Student: The target is a bacterial glutaredoxin domain-containing protein: MKNPILYTARGCKFCPDVKSYAELAGVELDVVRLSESNPHGLRSAPAIEHKGEIYIGIDDCAAFIRRYAKEAA

The starting nanobody is: EVQLVESGGGLVQPGRSLTLSCAASGFTVSDNNMGWYRQAPGKQRELVAAILRELTYAADSVKGRFTISRDNAKNSIYLQMNSLRPEDTALYYCARISQNRLARADVWGQGTQVTVSS

This is the structural model for those sequences.
Amino acid sequence: MKNPILYTARGCKFCPDVKSYAELAGVELDVVRLSESNPHGLRSAPAIEHKGEIYIGIDDCAAFIRRYAKEAA
Amino acid sequence: EVQLVESGGGLVQPGRSLTLSCAASGFTVSDNNMGWYRQAPGKQRELVAAILRELTYAADSVKGRFTISRDNAKNSIYLQMNSLRPEDTALYYCARISQNRLARADVWGQGTQVTVSS
């Protein structure tokens, strides 16, 4: 299936942390800027979408990444 | 000059604890991603734990037993190792993790040996 999508924004303070965390966990994310595409009307970044579910904020993004890495292993 | 100096390694019995320390000079620890790696004889160096600005990461093999922390006033990071097992025996390295592509380490310490044996 498709990689999870990480939504980012200009000046997103914690987006680099989520990207680095995904790399450490071996999880590939497709990165989308909210200014270019915002199909879910998100008001903040970072956010991750996967299989219709949305995880908003740094802690929820990190938790998703850990869970996804375990399932894909 | 950029340097990382590890300390705190030693010989301990299984089930015991150790704290590793890493003092940095030439850069500010709090401005960087930092990590602990280990290398057992005949094996490749592996990431054990990392500390980012707002997140910490631990490899599955040590999650729940090892905790990475940072003391900005001492410009240092630590690795608290609990419930040590013989398979944790390795040379432990402190590293600065590049924020460039692929989250790779770009500064290494010399390493401190941890040996877990009866």

Tutor: All the structures and binding changes here are computed, not measured.

Student: Numbering sequentially along each chain, how is binding affected by the nanobody replacement A50T?

Tutor: Negatively, by a large predicted margin. A50, in CDR2, only grazes target L24, and with threonine the model cannot place the binder reliably. There may be too little room for a branched side chain.

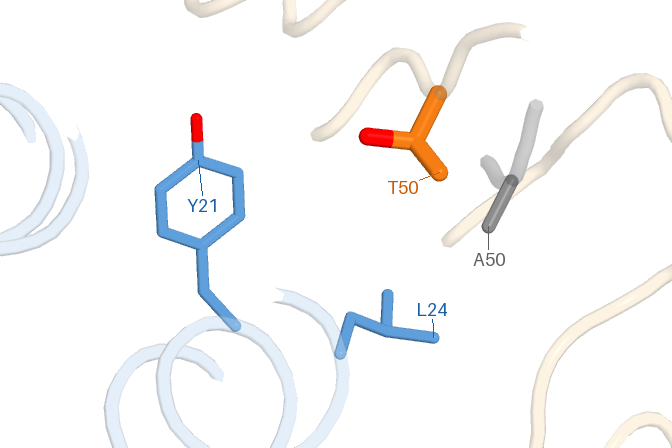
A50T near target Y21 and L24, with the old side chain gray, the new one orange and target residues blue. These views use one predicted model apiece and draw its polar contacts as dashes; some don't hold up in repeat predictions, and the text doesn't count them.

Student: Does the L52S variant bind more tightly than the starting design?

Tutor: No; predicted binding is far weaker. L52, also in CDR2, rests against target D17, S20, Y21 and L24. Small, polar serine probably cannot fill that space, and no dependable complex emerges.

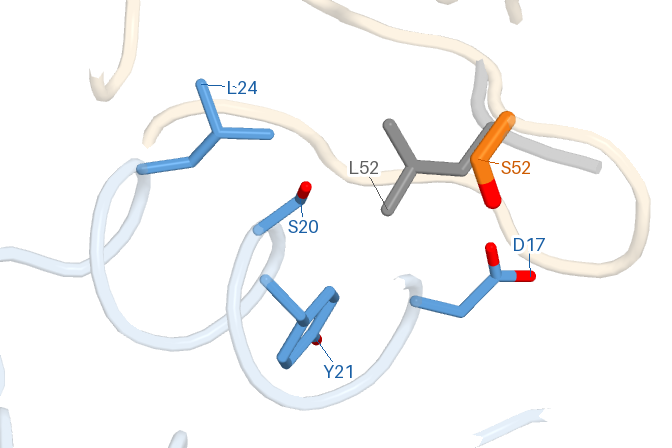
L52S, overlaid on the earlier pose, with target D17, S20, Y21 and L24.

Student: How would you classify L52V: affinity-enhancing, affinity-reducing or neutral?

Tutor: Strongly affinity-reducing in the model, with the binder's position uncertain. Valine is hydrophobic but shorter, which suggests that those same contacts need leucine's reach.

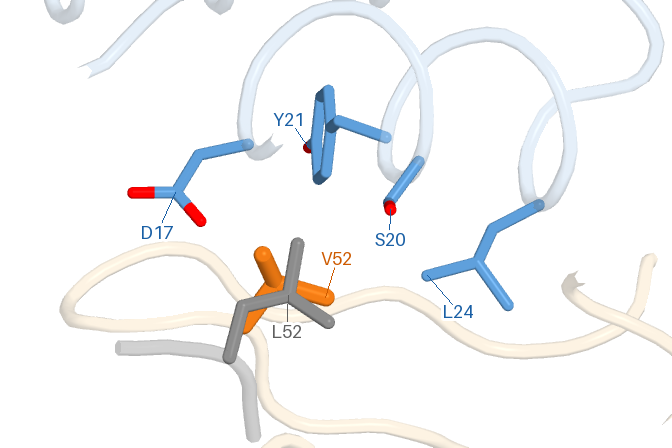
L52V beside target D17, S20, Y21 and L24.

Student: How is binding affected by L55D?

Tutor: Very negatively, the prediction says. L55 in CDR2 lies against target D17, Y21, I58 and A62. Aspartate gives no trustworthy arrangement, plausibly because it brings charge into a largely nonpolar patch beside another acid.

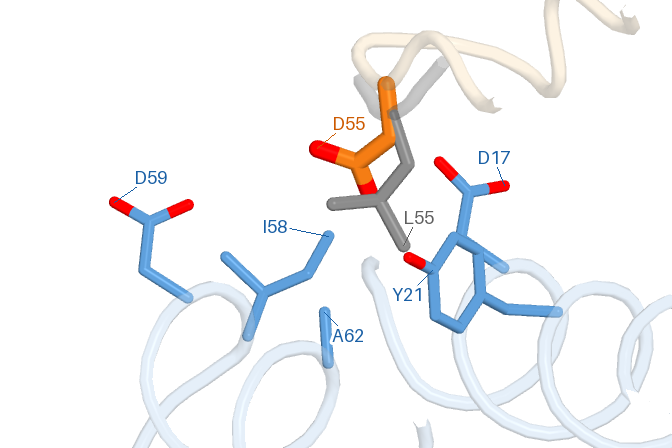
L55D, overlaid on the earlier pose, with target D17, Y21, I58, D59 and A62.

Student: Does L52I/L55Y bind more tightly?

Tutor: No; modelled binding is much weaker, and the interface is unresolved. Both leucines contact target D17 and Y21. Isoleucine branches earlier and tyrosine adds bulk, so either could spoil the fit. The start remains the working design.

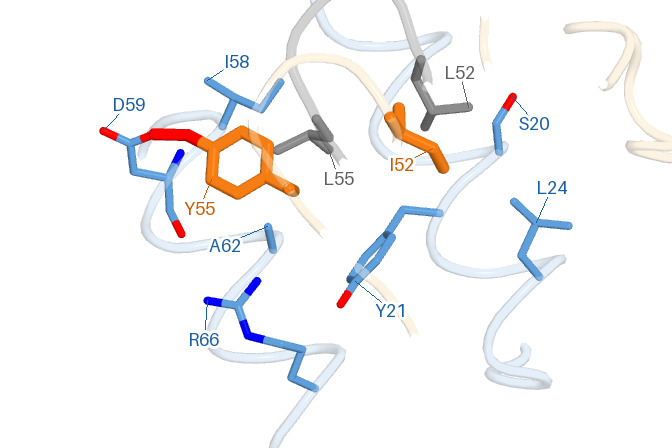
L52I/L55Y with target S20, Y21, L24, I58, D59, A62 and R66.

Student: How would you classify A58D?

Tutor: Affinity-enhancing, as predicted, so it becomes the working design. This CDR2 position hydrogen-bonds to target R66 through its backbone both before and after. Elsewhere, binder N33 gains a hydrogen bond to target S20, and binder K63 no longer sits near the like-charged R66. A negative charge may suit this basic region, though aspartate shows no salt bridge of its own.

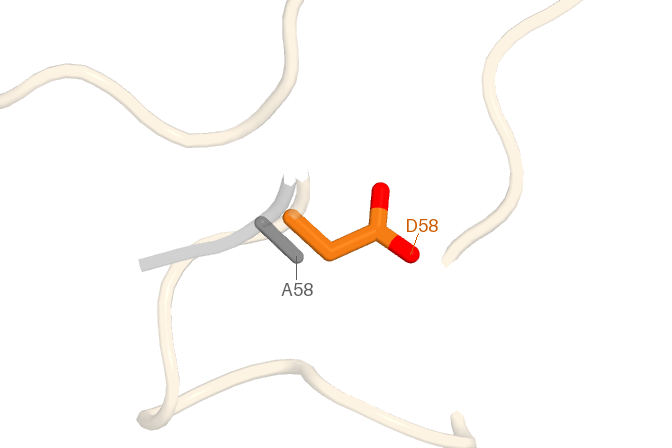
A58D, with no target residue close enough to draw.

Student: What does Y57W do to binding?

Tutor: It sharply lowers predicted binding. Y57 in CDR2 nestles among target Y21, L24, A25 and R66. Tryptophan leaves the docking uncertain, perhaps because its larger ring system does not fit there.

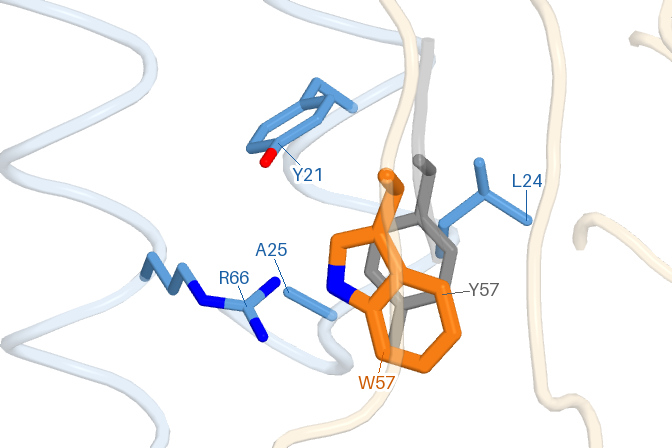
Y57W among target Y21, L24, A25 and R66.

Student: Does L102R bind more tightly than the working design?

Tutor: Yes, it is predicted to, and it is carried forward with D58. L102, in CDR3, makes a backbone hydrogen bond to target E23, whereas arginine only brushes that residue. Longer-range attraction to the acid is possible, but the contacts do not explain the gain.

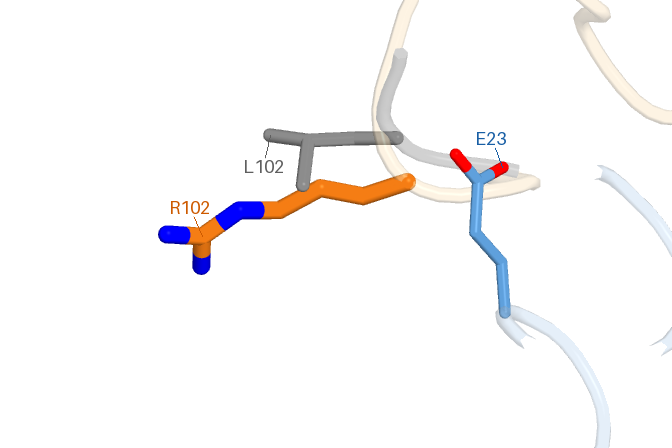
L102R near target E23.

Student: How would you classify A50L/L52S?

Tutor: Strongly affinity-reducing by computation, with no settled binding mode. It adds bulk near target L24 while removing leucine's contacts with D17, S20 and Y21. L52S is damaging alone, and a larger neighbor apparently does not compensate.

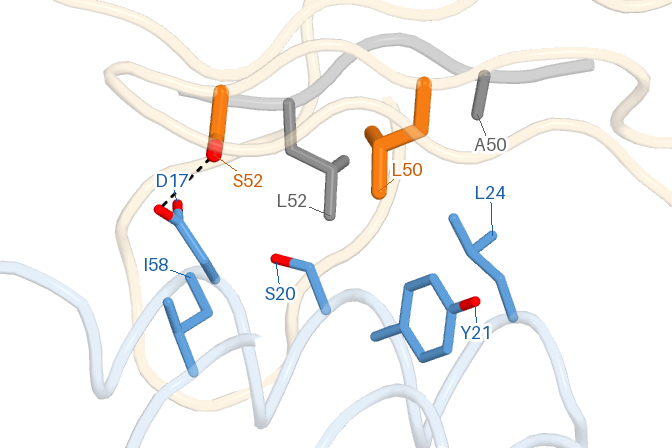
A50L/L52S with target D17, S20, Y21, L24 and I58.

Student: How is binding affected by A50L alone?

Tutor: Negatively, with a large predicted loss. Alanine's light touch on target L24 gives way to an unreliable complex. Together with the threonine result, this suggests that position 50 needs to stay small.

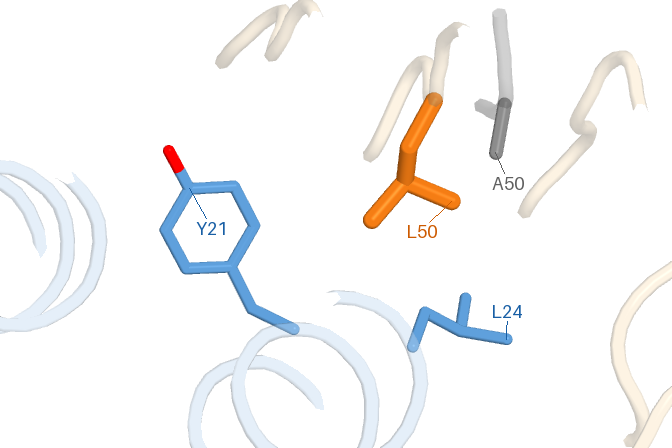
A50L near target Y21 and L24.

Student: Does E54Y/A103G bind the target more tightly?

Tutor: Yes, in the model, and both replacements join the working design. In CDR2, E54 lies against target F14 and I58. Tyrosine keeps those contacts and the backbone hydrogen bond to target D17, while adding packing against K13 and D17. In CDR3, glycine keeps the backbone hydrogen bond to target E23 but gives up alanine's packing against E23 and L24. The broad ring could explain the gain, though this design alone cannot separate the two replacements.

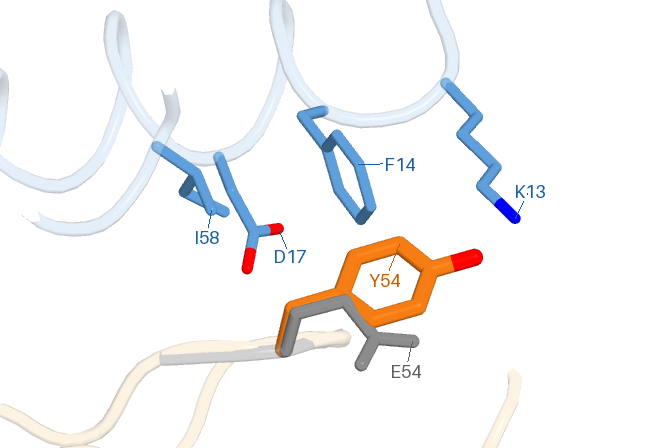
E54Y with target K13, F14, D17 and I58.

Student: How would you classify Y54D?

Tutor: Affinity-reducing, according to the prediction. Aspartate retains the backbone bond, but of tyrosine's packing partners only target F14 remains. It also places a negative charge near target D17, which probably adds repulsion.

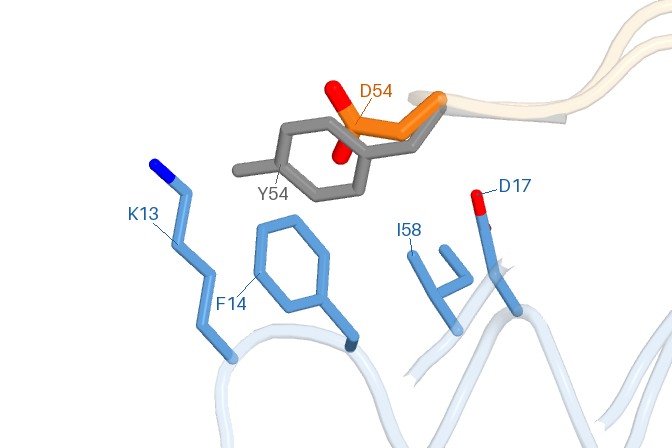
Y54D with target K13, F14, D17 and I58.

Student: How does L52N affect binding?

Tutor: Predicted binding falls steeply, and the binder finds no convincing placement. Asparagine is near leucine in size but polar, so the contact with target D17, S20 and Y21 seems to need a nonpolar surface too.

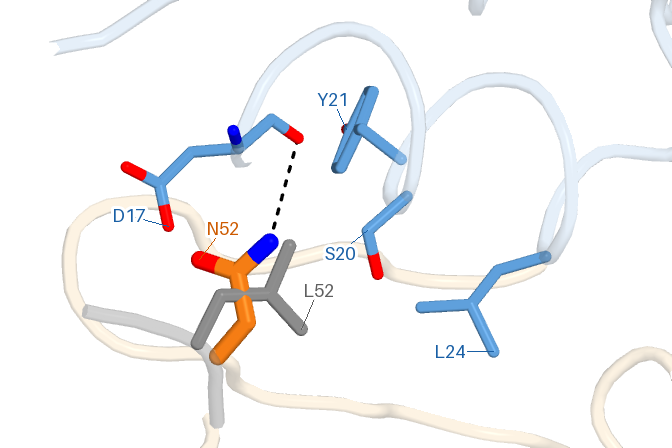
L52N beside target D17, S20, Y21 and L24.

Student: Does G103A bind more tightly than the working design?

Tutor: No; computed binding is essentially unchanged, so glycine stays. Alanine regains contact with target L24, and the backbone bond to E23 holds either way. Since undoing A103G makes so little difference, E54Y appears responsible for the pair's gain.

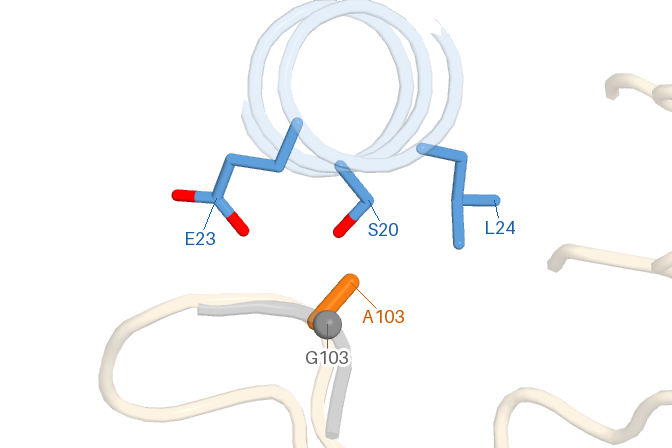
G103A near target S20, E23 and L24.

Student: Which class does Y54K fall into?

Tutor: Affinity-reducing, as modelled. Lysine still meets target F14 and I58 and keeps the backbone bond to D17, but loses the packing against K13 and D17. Binder R53 gains contact with target F14, while binder G103 loses its bond to E23. A flexible chain seems to cover this patch less well than a ring.

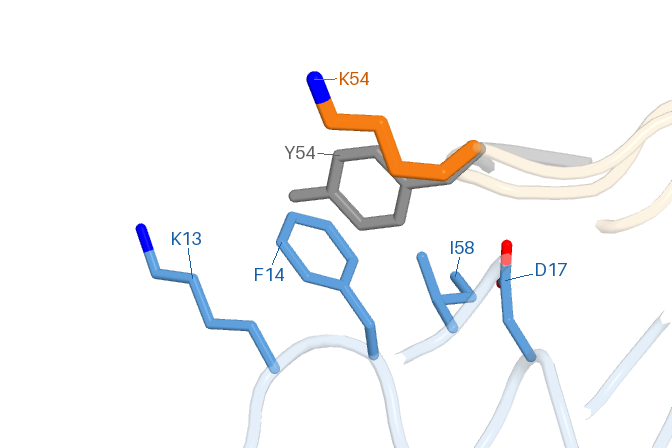
Y54K with target K13, F14, D17 and I58.

Student: How is binding affected by L52V/Y54E?

Tutor: Very negatively in the prediction, which yields no reliable interface. Valine shortens the side chain facing target S20 and Y21, and glutamate removes the ring lying against K13 and F14. Both are the less favored choices in earlier comparisons, so both may contribute.

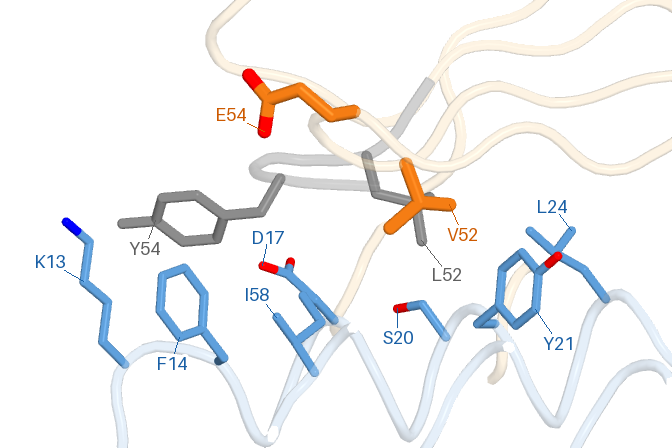
L52V/Y54E with target K13, F14, D17, S20, Y21, L24 and I58.

Student: Does L52K bind more tightly?

Tutor: No; binding is expected to be far weaker, with the geometry left in doubt. Lysine probably puts too much length and charge where leucine fits against target D17, S20 and Y21.

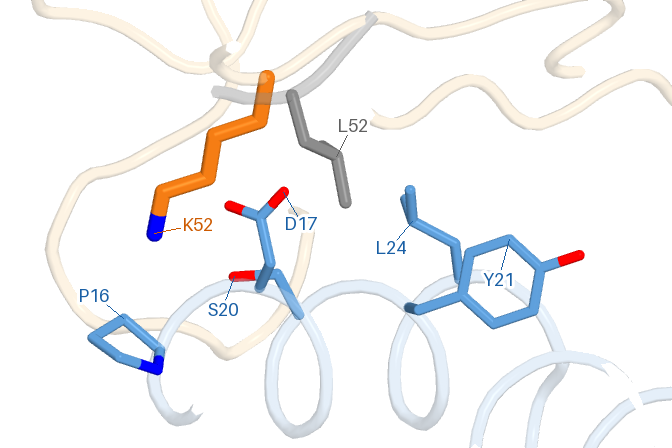
L52K, overlaid on the earlier pose, with target P16, D17, S20, Y21 and L24.

Student: Which design is best overall?

Tutor: The one carrying E54Y/A58D/L102R/A103G, predicted to bind far better than the start, with a confidently modelled interface: EVQLVESGGGLVQPGRSLTLSCAASGFTVSDNNMGWYRQAPGKQRELVAAILRYLTYDADSVKGRFTISRDNAKNSIYLQMNSLRPEDTALYYCARISQNRRGRADVWGQGTQVTVSS

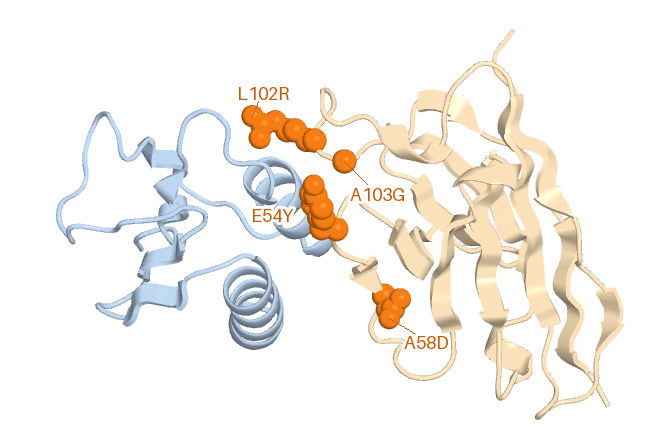
The final complex, with the target pale blue, the binder pale orange and side chains that differ from the start as orange spheres.

Student: What does this target want from a binder?

Tutor: The predictions favor a closely fitting CDR2 against the target's helices. Binder L52, L55 and Y57 all meet target Y21, and every design that alters them fares much worse. At binder position 54, tyrosine is favored over the charged alternatives, spreading across target K13, F14, D17 and I58.

Around that core, the favored design has binder D58 and framework D60 by target R66, the latter forming a salt bridge. Binder N33 hydrogen-bonds to target S20, and framework L47 leans on target L24. In CDR3, arginine is preferred to leucine at 102 for unclear reasons, while glycine and alanine both supply the backbone bond from 103 to target E23.

The predictions argue against enlarging binder A50 or Y57, putting a shorter, polar or charged side chain at 52, or placing an acid at 54 or 55 beside target D17.